Nanobody variants against a Dyella DsbC/G N-terminal domain-containing protein

The surface that the nanobody covered combined hydrophobic and aromatic strand residues with neighbouring helices and loops bearing acidic and basic side chains. It belonged to a Dyella protein annotated as containing a disulphide bond isomerase DsbC/G N-terminal domain. All structures and binding effects described here were computed, and none was measured.

Target sequence: MRRRNTMLHALTLFLAFSGAAAAASPTPCDGVDRHLTDSQKAQWAAPIAKQFGVAKVDVLQSFAYGHWRIVYAATHETDEVFLFYAGDPTTSRYVTLWGGAAMEDEEAEIRAWALKDAPGIPERLAACFAWHVSKHRDM

Starting nanobody: QVQLVESGGGLVQVGGSLRLSCVVSGSILDNSFLGWYRQAPGKRREMVADIYSSFSILYAGSVKGRFTISRDNAKKTSYLQMNNVKPEDTGVYYCRLFQGDQYWGQGTQVTVSS

The two are predicted to dock like this:
Amino acid sequence: MRRRNTMLHALTLFLAFSGAAAAASPTPCDGVDRHLTDSQKAQWAAPIAKQFGVAKVDVLQSFAYGHWRIVYAATHETDEVFLFYAGDPTTSRYVTLWGGAAMEDEEAEIRAWALKDAPGIPERLAACFAWHVSKHRDM
Amino acid sequence: QVQLVESGGGLVQVGGSLRLSCVVSGSILDNSFLGWYRQAPGKRREMVADIYSSFSILYAGSVKGRFTISRDNAKKTSYLQMNNVKPEDTGVYYCRLFQGDQYWGQGTQVTVSS
């Protein structure tokens, strides 16, 4: 996981607070919602397992923008997978998926793939995904 | 309307190779998943490989590095290249097409012998 530091002043009161934190550099994932709650993990696991055809999944990450969501999941029977949804994972089926390794020099190809194979995906989400899997796959 | 026919199964020695084919008759969408599943006696059917495009391919952990799935949309065909086969690869191999609905072939037997 990459983070740019923000200086936080915990002054009692006071203080003096004032070292301004350095702003983080923009990334292709700016504006993409990476929030993923325990409630969402629990809610999505069984529907995704059924859609994918495995006994169970663990939901590991979520990338949301507009009405679209990419879910990263452990299937315990295959490679871990990114599932692309044009809607809610509990009421819709993924439209495409990505699995396997990505090389650092494949970012542009992966972005183009996402735009083509997930028609209607927002460009910001496709760019974020490609950047994430090729150069900043964390955690 | 949509029918899937597997071929290429048979007897293969441990460490050998075998290539399965699945031909789709009827309509196939570009935005579709073609996959291979297998079932050994007394076990549930399990996914072996699933392909959407050359960039969107999944393998079961037990076959990764040994099996390769591919598809030829012009021929409406999916291929499963099985290399370095093991006894646990024995089973009936089913082709699956998913394009809103699910379609299954009737299966082809693969038997790995020592």
């Amino acid at each position: 996981m990459r983070r740019r530091n923000t200086m936080l002043h915990a002054l009692t009161l006071f203080l003096a607070f004032s070292g301004a934190a350095a702003a983080a550099s923009p990334t292709p994932c700016d504006g993409v919602d990476r929030h993923l709650t325990d409630s969402q993990k629990a809610q999505w696991a069984a529907p995704i397992a059924k859609q994918f055809g495995v006994a169970k999944v663990d939901v590991l990450q979520s990338f949301a923008y507009g009405h679209w969501r990419i879910v990263y999941a452990a299937t315990h029977e295959t490679d871990e997978v990114f599932l692309f949804y044009a809607g809610d994972p509990t009421t819709s089926r993924y439209v495409t998926l990505w699995g396997g390794a990505a090389m650092e020099d494949e970012e542009a190809e992966i972005r183009a793939w996402a735009l083509k194979d997930a028609p209607g995906i927002p460009e910001r989400l496709a760019a974020c995904f490609a950047w994430h899997v090729s150069k900043h796959r964390d955690m | 309307q949509v029918q899937l026919v597997e071929s290429g199964g048979g007897l293969v020695q441990v460490g050998g190779s075998l290539r399965l084919s699945c031909v789709v008759s009827g309509s196939i969408l570009d935005n579709s998943f073609l996959g291979w599943y297998r079932q050994a006696p007394g076990k549930r059917r399990e996914m072996v490989a699933d392909i959407y495009s050359s960039f969107s391919i999944l393998y079961a952990g037990s076959v990764k590095g040994r099996f390769t799935i591919s598809r030829d949309n012009a021929k409406k065909t999916s291929y499963l290249q099985m290399n370095n086969v093991k006894p646990e690869d024995t089973g009936v191999y089913y082709c699956r097409l998913f394009q809103g609905d699910q379609y299954w072939g009737q299966g082809t037997q693969v038997t790995v012998s020592s």

Numbering ran sequentially along each chain, without an antibody scheme. At the start, binder Phe33 in CDR1 lay across the target stretch from Tyr94 to Leu97. CDR2 met target Trp113, Asp117 and a hydrophobic patch of Phe52, Val81 and Leu97, while CDR3 touched target Arg93. Framework Arg44 and Lys64 formed salt bridges with target Glu77 and Asp79. Each round made replacements in the parent sequence, meaning the best nanobody so far, and was compared with it.

1. N31G+F98L left predicted binding about unchanged. In CDR1, Asn31 had no stable contact, and glycine only grazed target Val95. In CDR3, leucine rested on target Arg93, as phenylalanine had, and also on Tyr94. One nonpolar side chain apparently stood in for another, and the parent sequence was kept.

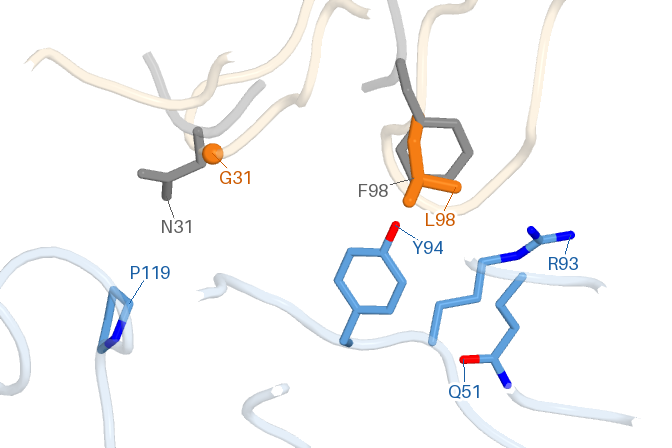
N31G+F98L near target Gln51, Arg93, Tyr94 and Pro119, with old side chains gray, new ones orange and target residues blue. Here and below, any dashes link polar atoms that lie close in one sampled model; the text follows the consensus of the predictions, so the two can differ.

2. N31R+F98W was predicted to boost binding greatly. Arg31 lightly touched target Arg93 and Pro119. The larger Trp98 covered target Gln51 and Tyr94 as well as Arg93, to which it made a backbone hydrogen bond. Binder Ser56 gained a hydrogen bond to target Thr96, although Ser53 lost one to target Trp113. Wider coverage plausibly helped, but credit could not be divided between the replacements. The pair entered the parent sequence.

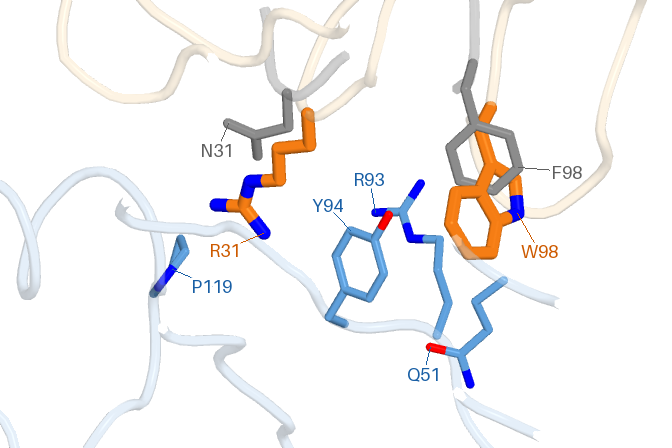
N31R+F98W beside target Gln51, Arg93, Tyr94 and Pro119.

3. With R31D+F33W, predicted affinity fell sharply. No reliable binding pose emerged, so the new contacts were unknown. Phe33 had spanned target Arg93 to Leu97, and tryptophan may have been too bulky there, but the charge reversal at binder position 31 could also have been responsible. Both were discarded.

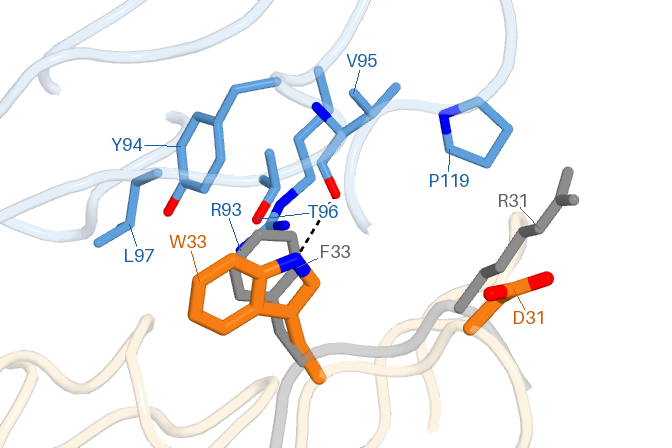
R31D+F33W with target Arg93 to Leu97 and Pro119.

4. F33Q+F55L greatly reduced predicted binding. Gln33 only brushed target Tyr94 and Leu97, giving up the ring's broad contact. In CDR2, Leu55 kept target Trp113 and added Trp98 and Glu109, while binder Ser53 lost its hydrogen bond to target Asp117. Losing the flat aromatic face at position 33 seemed the likelier cause, and the pair was dropped.

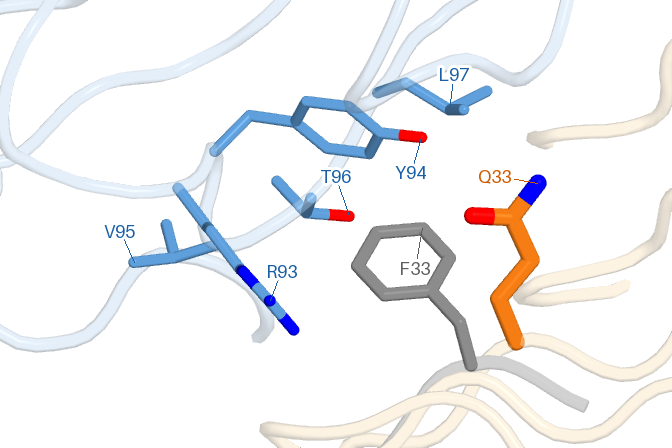
F33Q against the target stretch from Arg93 to Leu97.

5. Predicted affinity decreased steeply with R31N+I57V. The restored Asn31 made a backbone hydrogen bond to target Arg93 but no longer reached Pro119, and binder Phe33 lost contact with that arginine. Val57 in CDR2 skimmed target Leu97 and Gly99, just as isoleucine had. These small shifts did not readily explain so large a drop, and neither replacement was kept.

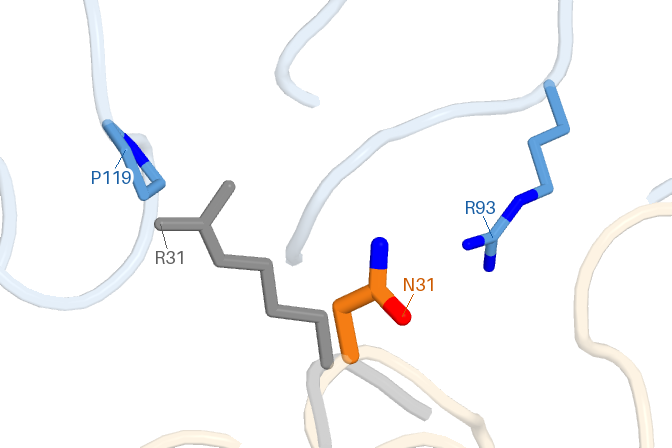
R31N near target Arg93 and Pro119.

6. S56Y+Y59T, both in CDR2, was predicted to diminish binding severely. The variant could not be placed on the target with confidence. Ser56 had hydrogen-bonded to target Thr96 and the Leu97 backbone, whereas Tyr59 had only skirted target Glu77 to Asp79. A large ring may not have fitted the serine's niche, though this was not tested alone. The parent sequence stood.

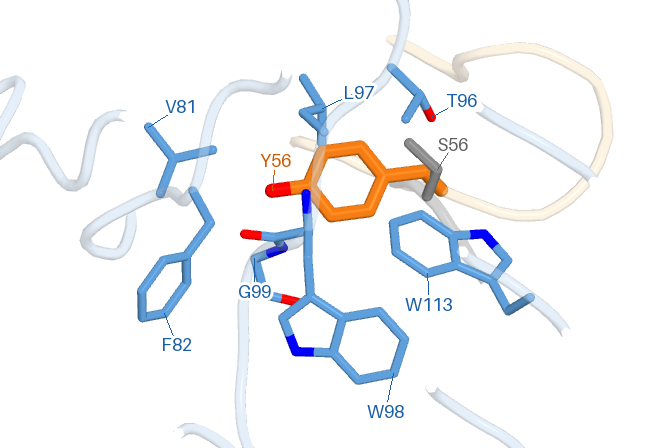
S56Y, laid onto the earlier design's pose, among target residues including Val81, Thr96, Leu97 and Trp113.

7. F55R improved predicted binding. Phenylalanine had leaned on target Trp113, while arginine lay against both Trp113 and Trp98 and formed a salt bridge with target Glu106. Arginine probably suited this site because its long chain and flat, positive tip can rest on aromatic rings while reaching an acid. This single replacement was carried forward.

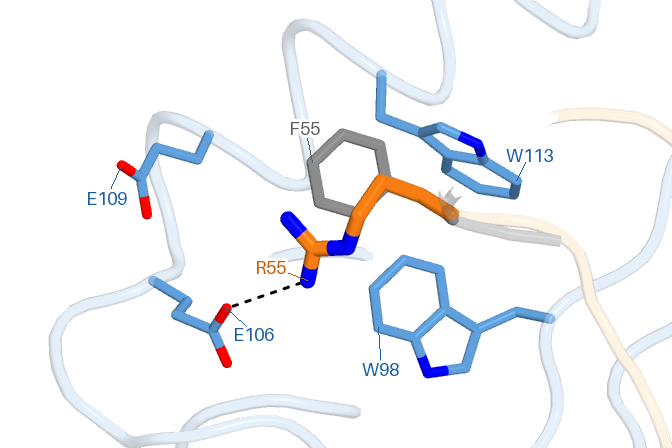
F55R with target Trp98, Glu106, Glu109 and Trp113.

8. Under L34M+S56G, predicted affinity fell a long way. Neither leucine nor methionine at CDR1 position 34 made a stable target contact. Gly56, lacking a hydroxyl, gave up the hydrogen bonds to target Thr96 and Leu97. Together with round 6, this suggested a need for a small polar side chain, although Met34 might have disturbed the nanobody's own core. Both were rejected.

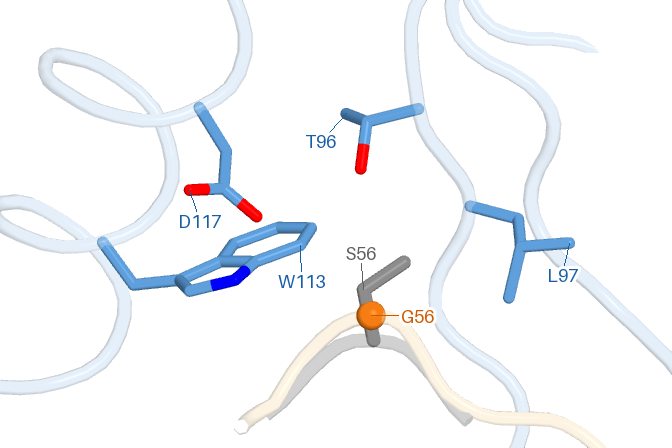
S56G near target Thr96, Leu97, Trp113 and Asp117.

9. R55Y+R96E lowered predicted binding substantially. Tyr55 still met target Trp98 and Trp113 but could not form the Glu106 salt bridge. In CDR3, Glu96 traded a light touch on target Gln51 for a salt bridge with Arg93, while binder Trp98 lost its hold on target Gln51 and Tyr94. The new ion pair apparently did not offset the losses, and the variant was set aside.

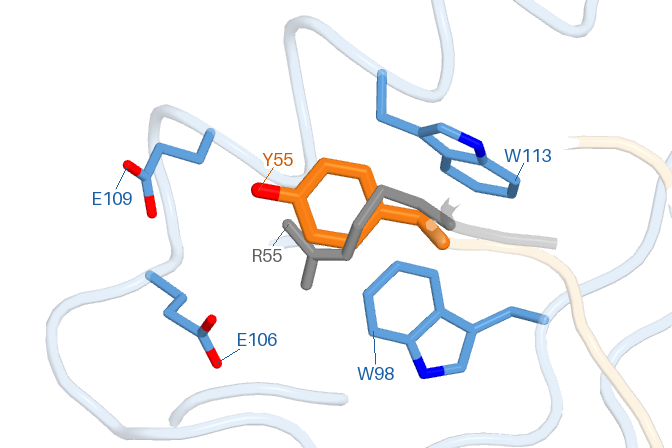
R55Y with target Trp98, Glu106, Glu109 and Trp113.

10. Y52M+Q102Y made little difference to predicted affinity. Met52 in CDR2 sat on target Thr96 and Asp117, as tyrosine had. In CDR3, Tyr102 hydrogen-bonded to target Arg93 and the Gln51 backbone, which Gln102 had merely grazed, but binder Trp98 lost contacts in the same area. Gains and losses may have cancelled, and the parent sequence stayed.

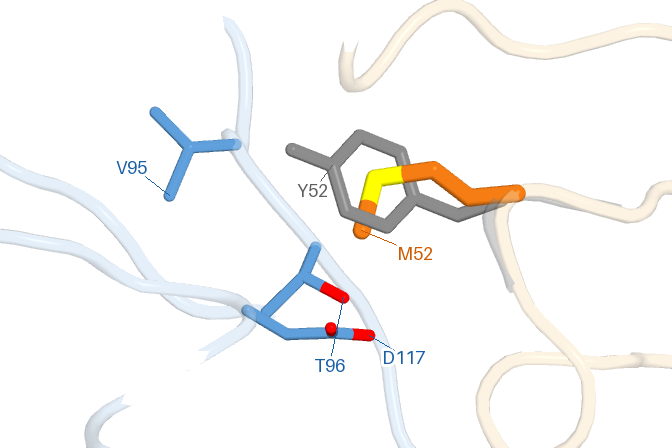
Y52M beside target Val95, Thr96 and Asp117.

11. Predicted affinity rose with S54E+W98D. CDR2 position 54 had no stable target contact before or after. Asp98 surrendered tryptophan's wider coverage but formed a salt bridge with target Arg93, and binder Arg96 and Gln102 gained hydrogen bonds to the target Gln51 backbone. Charge pairing was the more obvious explanation, although Glu54 could have acted indirectly. Both joined the parent sequence.

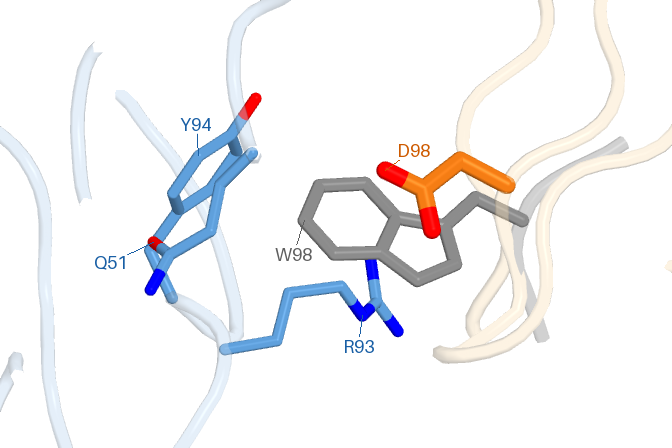
W98D with target Gln51, Arg93 and Tyr94.

12. R31Y was predicted to diminish binding. Arg31 had by now settled against target Pro119, and tyrosine exchanged that contact for a backbone hydrogen bond to target Arg93, much as asparagine had in round 5. Arginine's flexible reach or positive charge may have mattered, so it remained in place.

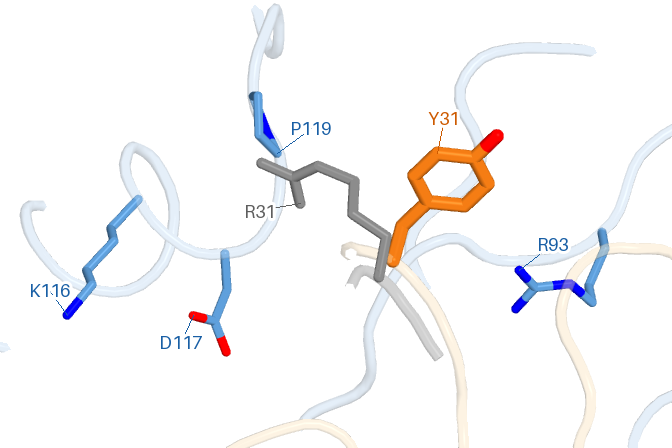
R31Y near target Arg93, Lys116, Asp117 and Pro119.

13. After Y52K, predicted binding was essentially unchanged. Lysine kept the contact with target Thr96, added Val95, and engaged Asp117 through a salt bridge and a hydrogen bond to its backbone. Meanwhile, binder Arg31 left target Pro119. That loss, or the cost of stripping water from the charges, may have balanced the gain. Tyr52 was retained.

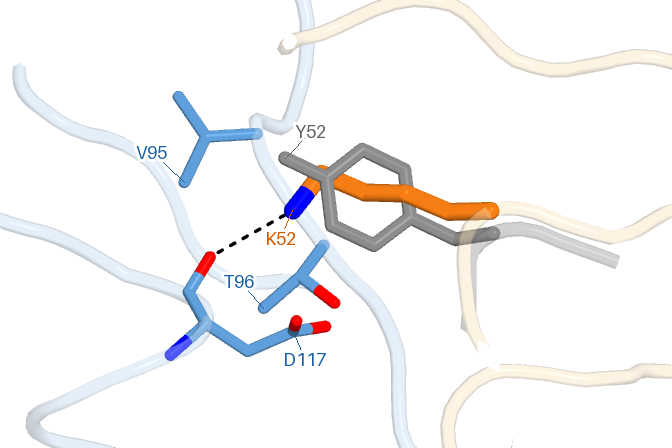
Y52K beside target Val95, Thr96 and Asp117.

14. Predicted affinity decreased with Y52K+D98W. Lys52 made the same contacts as in round 13, while Trp98 rested on target Arg93 and Tyr94 without a salt bridge. Because Y52K alone had been neutral, the decline pointed to the loss of Asp98, supporting the charge-pairing interpretation of round 11. The parent sequence was kept.

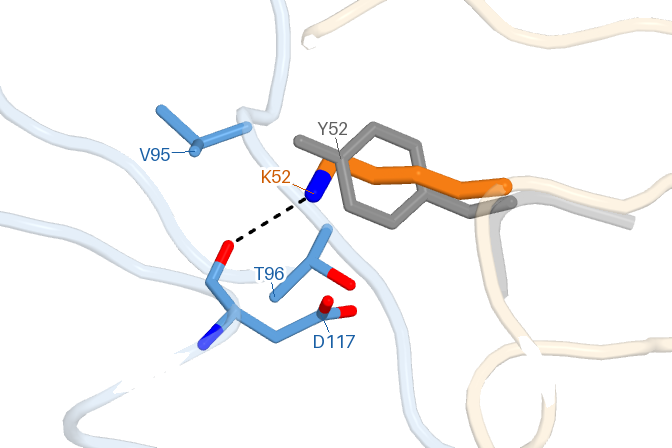
Y52K, from the Y52K+D98W variant, with target Val95, Thr96 and Asp117.

15. F33I+L58V reduced predicted binding heavily. Of the target stretch that Phe33 had covered, isoleucine held only Tyr94. Val58 in CDR2 kept leucine's contacts with target Phe52, Thr78 and Val81 and added Leu97, while binder Ser56 lost its hydrogen bond to target Thr96. Hydrophobicity alone seemed insufficient at position 33, though the two replacements were not separated. Neither was adopted.

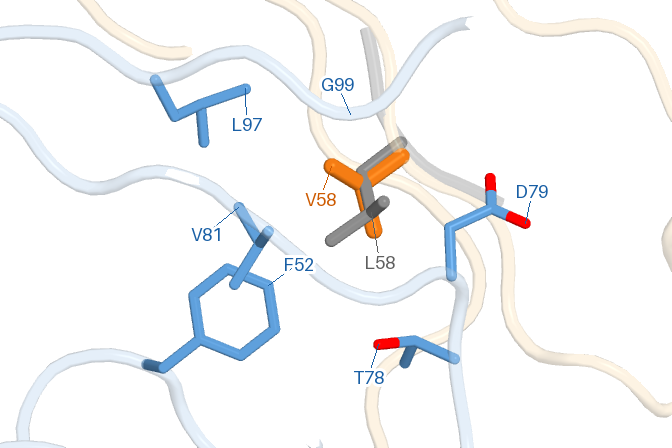
L58V among target residues including Phe52, Thr78, Val81 and Leu97.

16. S53G+Y59W, both in CDR2, brought a large fall in predicted affinity. Glycine removed the hydrogen bond from binder Ser53 to target Asp117. Trp59 formed a backbone-to-backbone hydrogen bond with target Asp79, which tyrosine had only brushed, but such a bond does not involve the ring. The missing hydroxyl was a plausible cause, and both replacements were dropped.

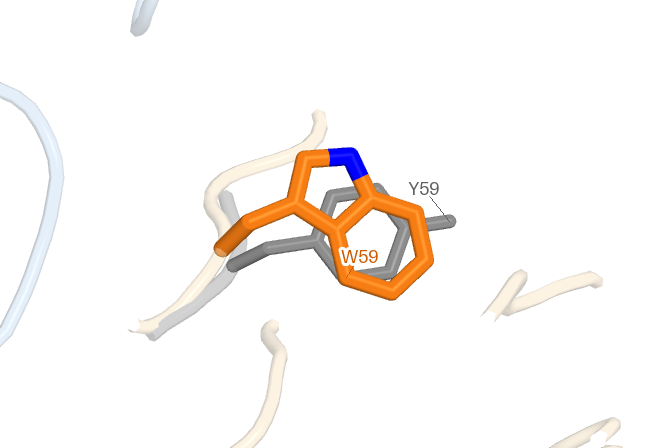
Y59W, with no target residue close enough to be drawn.

17. With Y52I, predicted binding was reduced. Tyrosine had pressed against target Thr96 and Asp117, whereas isoleucine made only glancing contact with them and with Val95. Since methionine and lysine had been tolerated, the position seemed to need length more than a ring. The replacement was not kept.

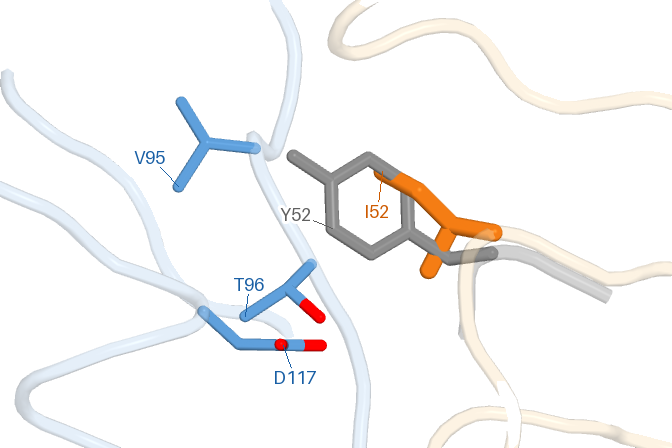
Y52I beside target Val95, Thr96 and Asp117.

The best design overall came from round 11 and carried N31R+S54E+F55R+F98D relative to the start. Its predicted binding was greatly improved, and its interface was modelled with confidence.

Final nanobody: QVQLVESGGGLVQVGGSLRLSCVVSGSILDRSFLGWYRQAPGKRREMVADIYSERSILYAGSVKGRFTISRDNAKKTSYLQMNNVKPEDTGVYYCRLDQGDQYWGQGTQVTVSS

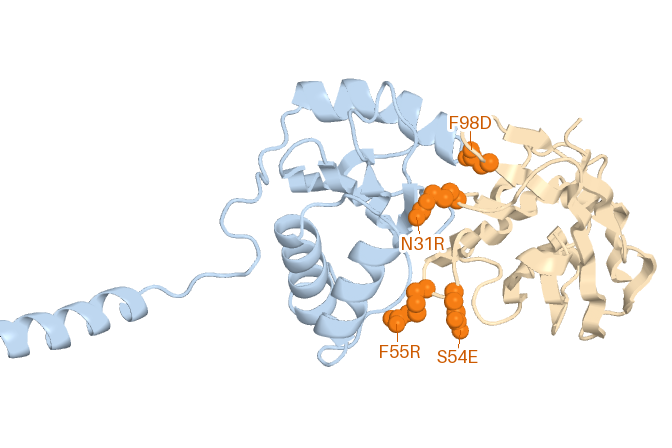
The whole final complex, with the target pale blue, the binder pale orange and side chains that differ from the start as orange spheres.

The predictions favored a binder with a ring-and-hydroxyl centre and matched charges around it. Phe33 covered target Arg93 to Leu97, while Ser53 and Ser56 hydrogen-bonded to target Asp117 and to Thr96 and Leu97, respectively. Every variant altering these three fared far worse, though each also carried another replacement. Binder Leu58 covered target Phe52 and Val81, and framework Arg44 and Lys64 paired with target Glu77 and Asp79, although those salt bridges went untested.

The clearest modelled preferences were for arginine at binder position 55, by target Trp98, Trp113 and Glu106, and for aspartate at 98, opposite target Arg93. Arginine was also favored at 31, near target Pro119, and a long side chain at 52, over target Thr96 and Asp117. The predictions argued against a short, branched residue at 52, replacing either serine, resizing Phe33, or accepting a new salt bridge at the expense of neighbouring contacts.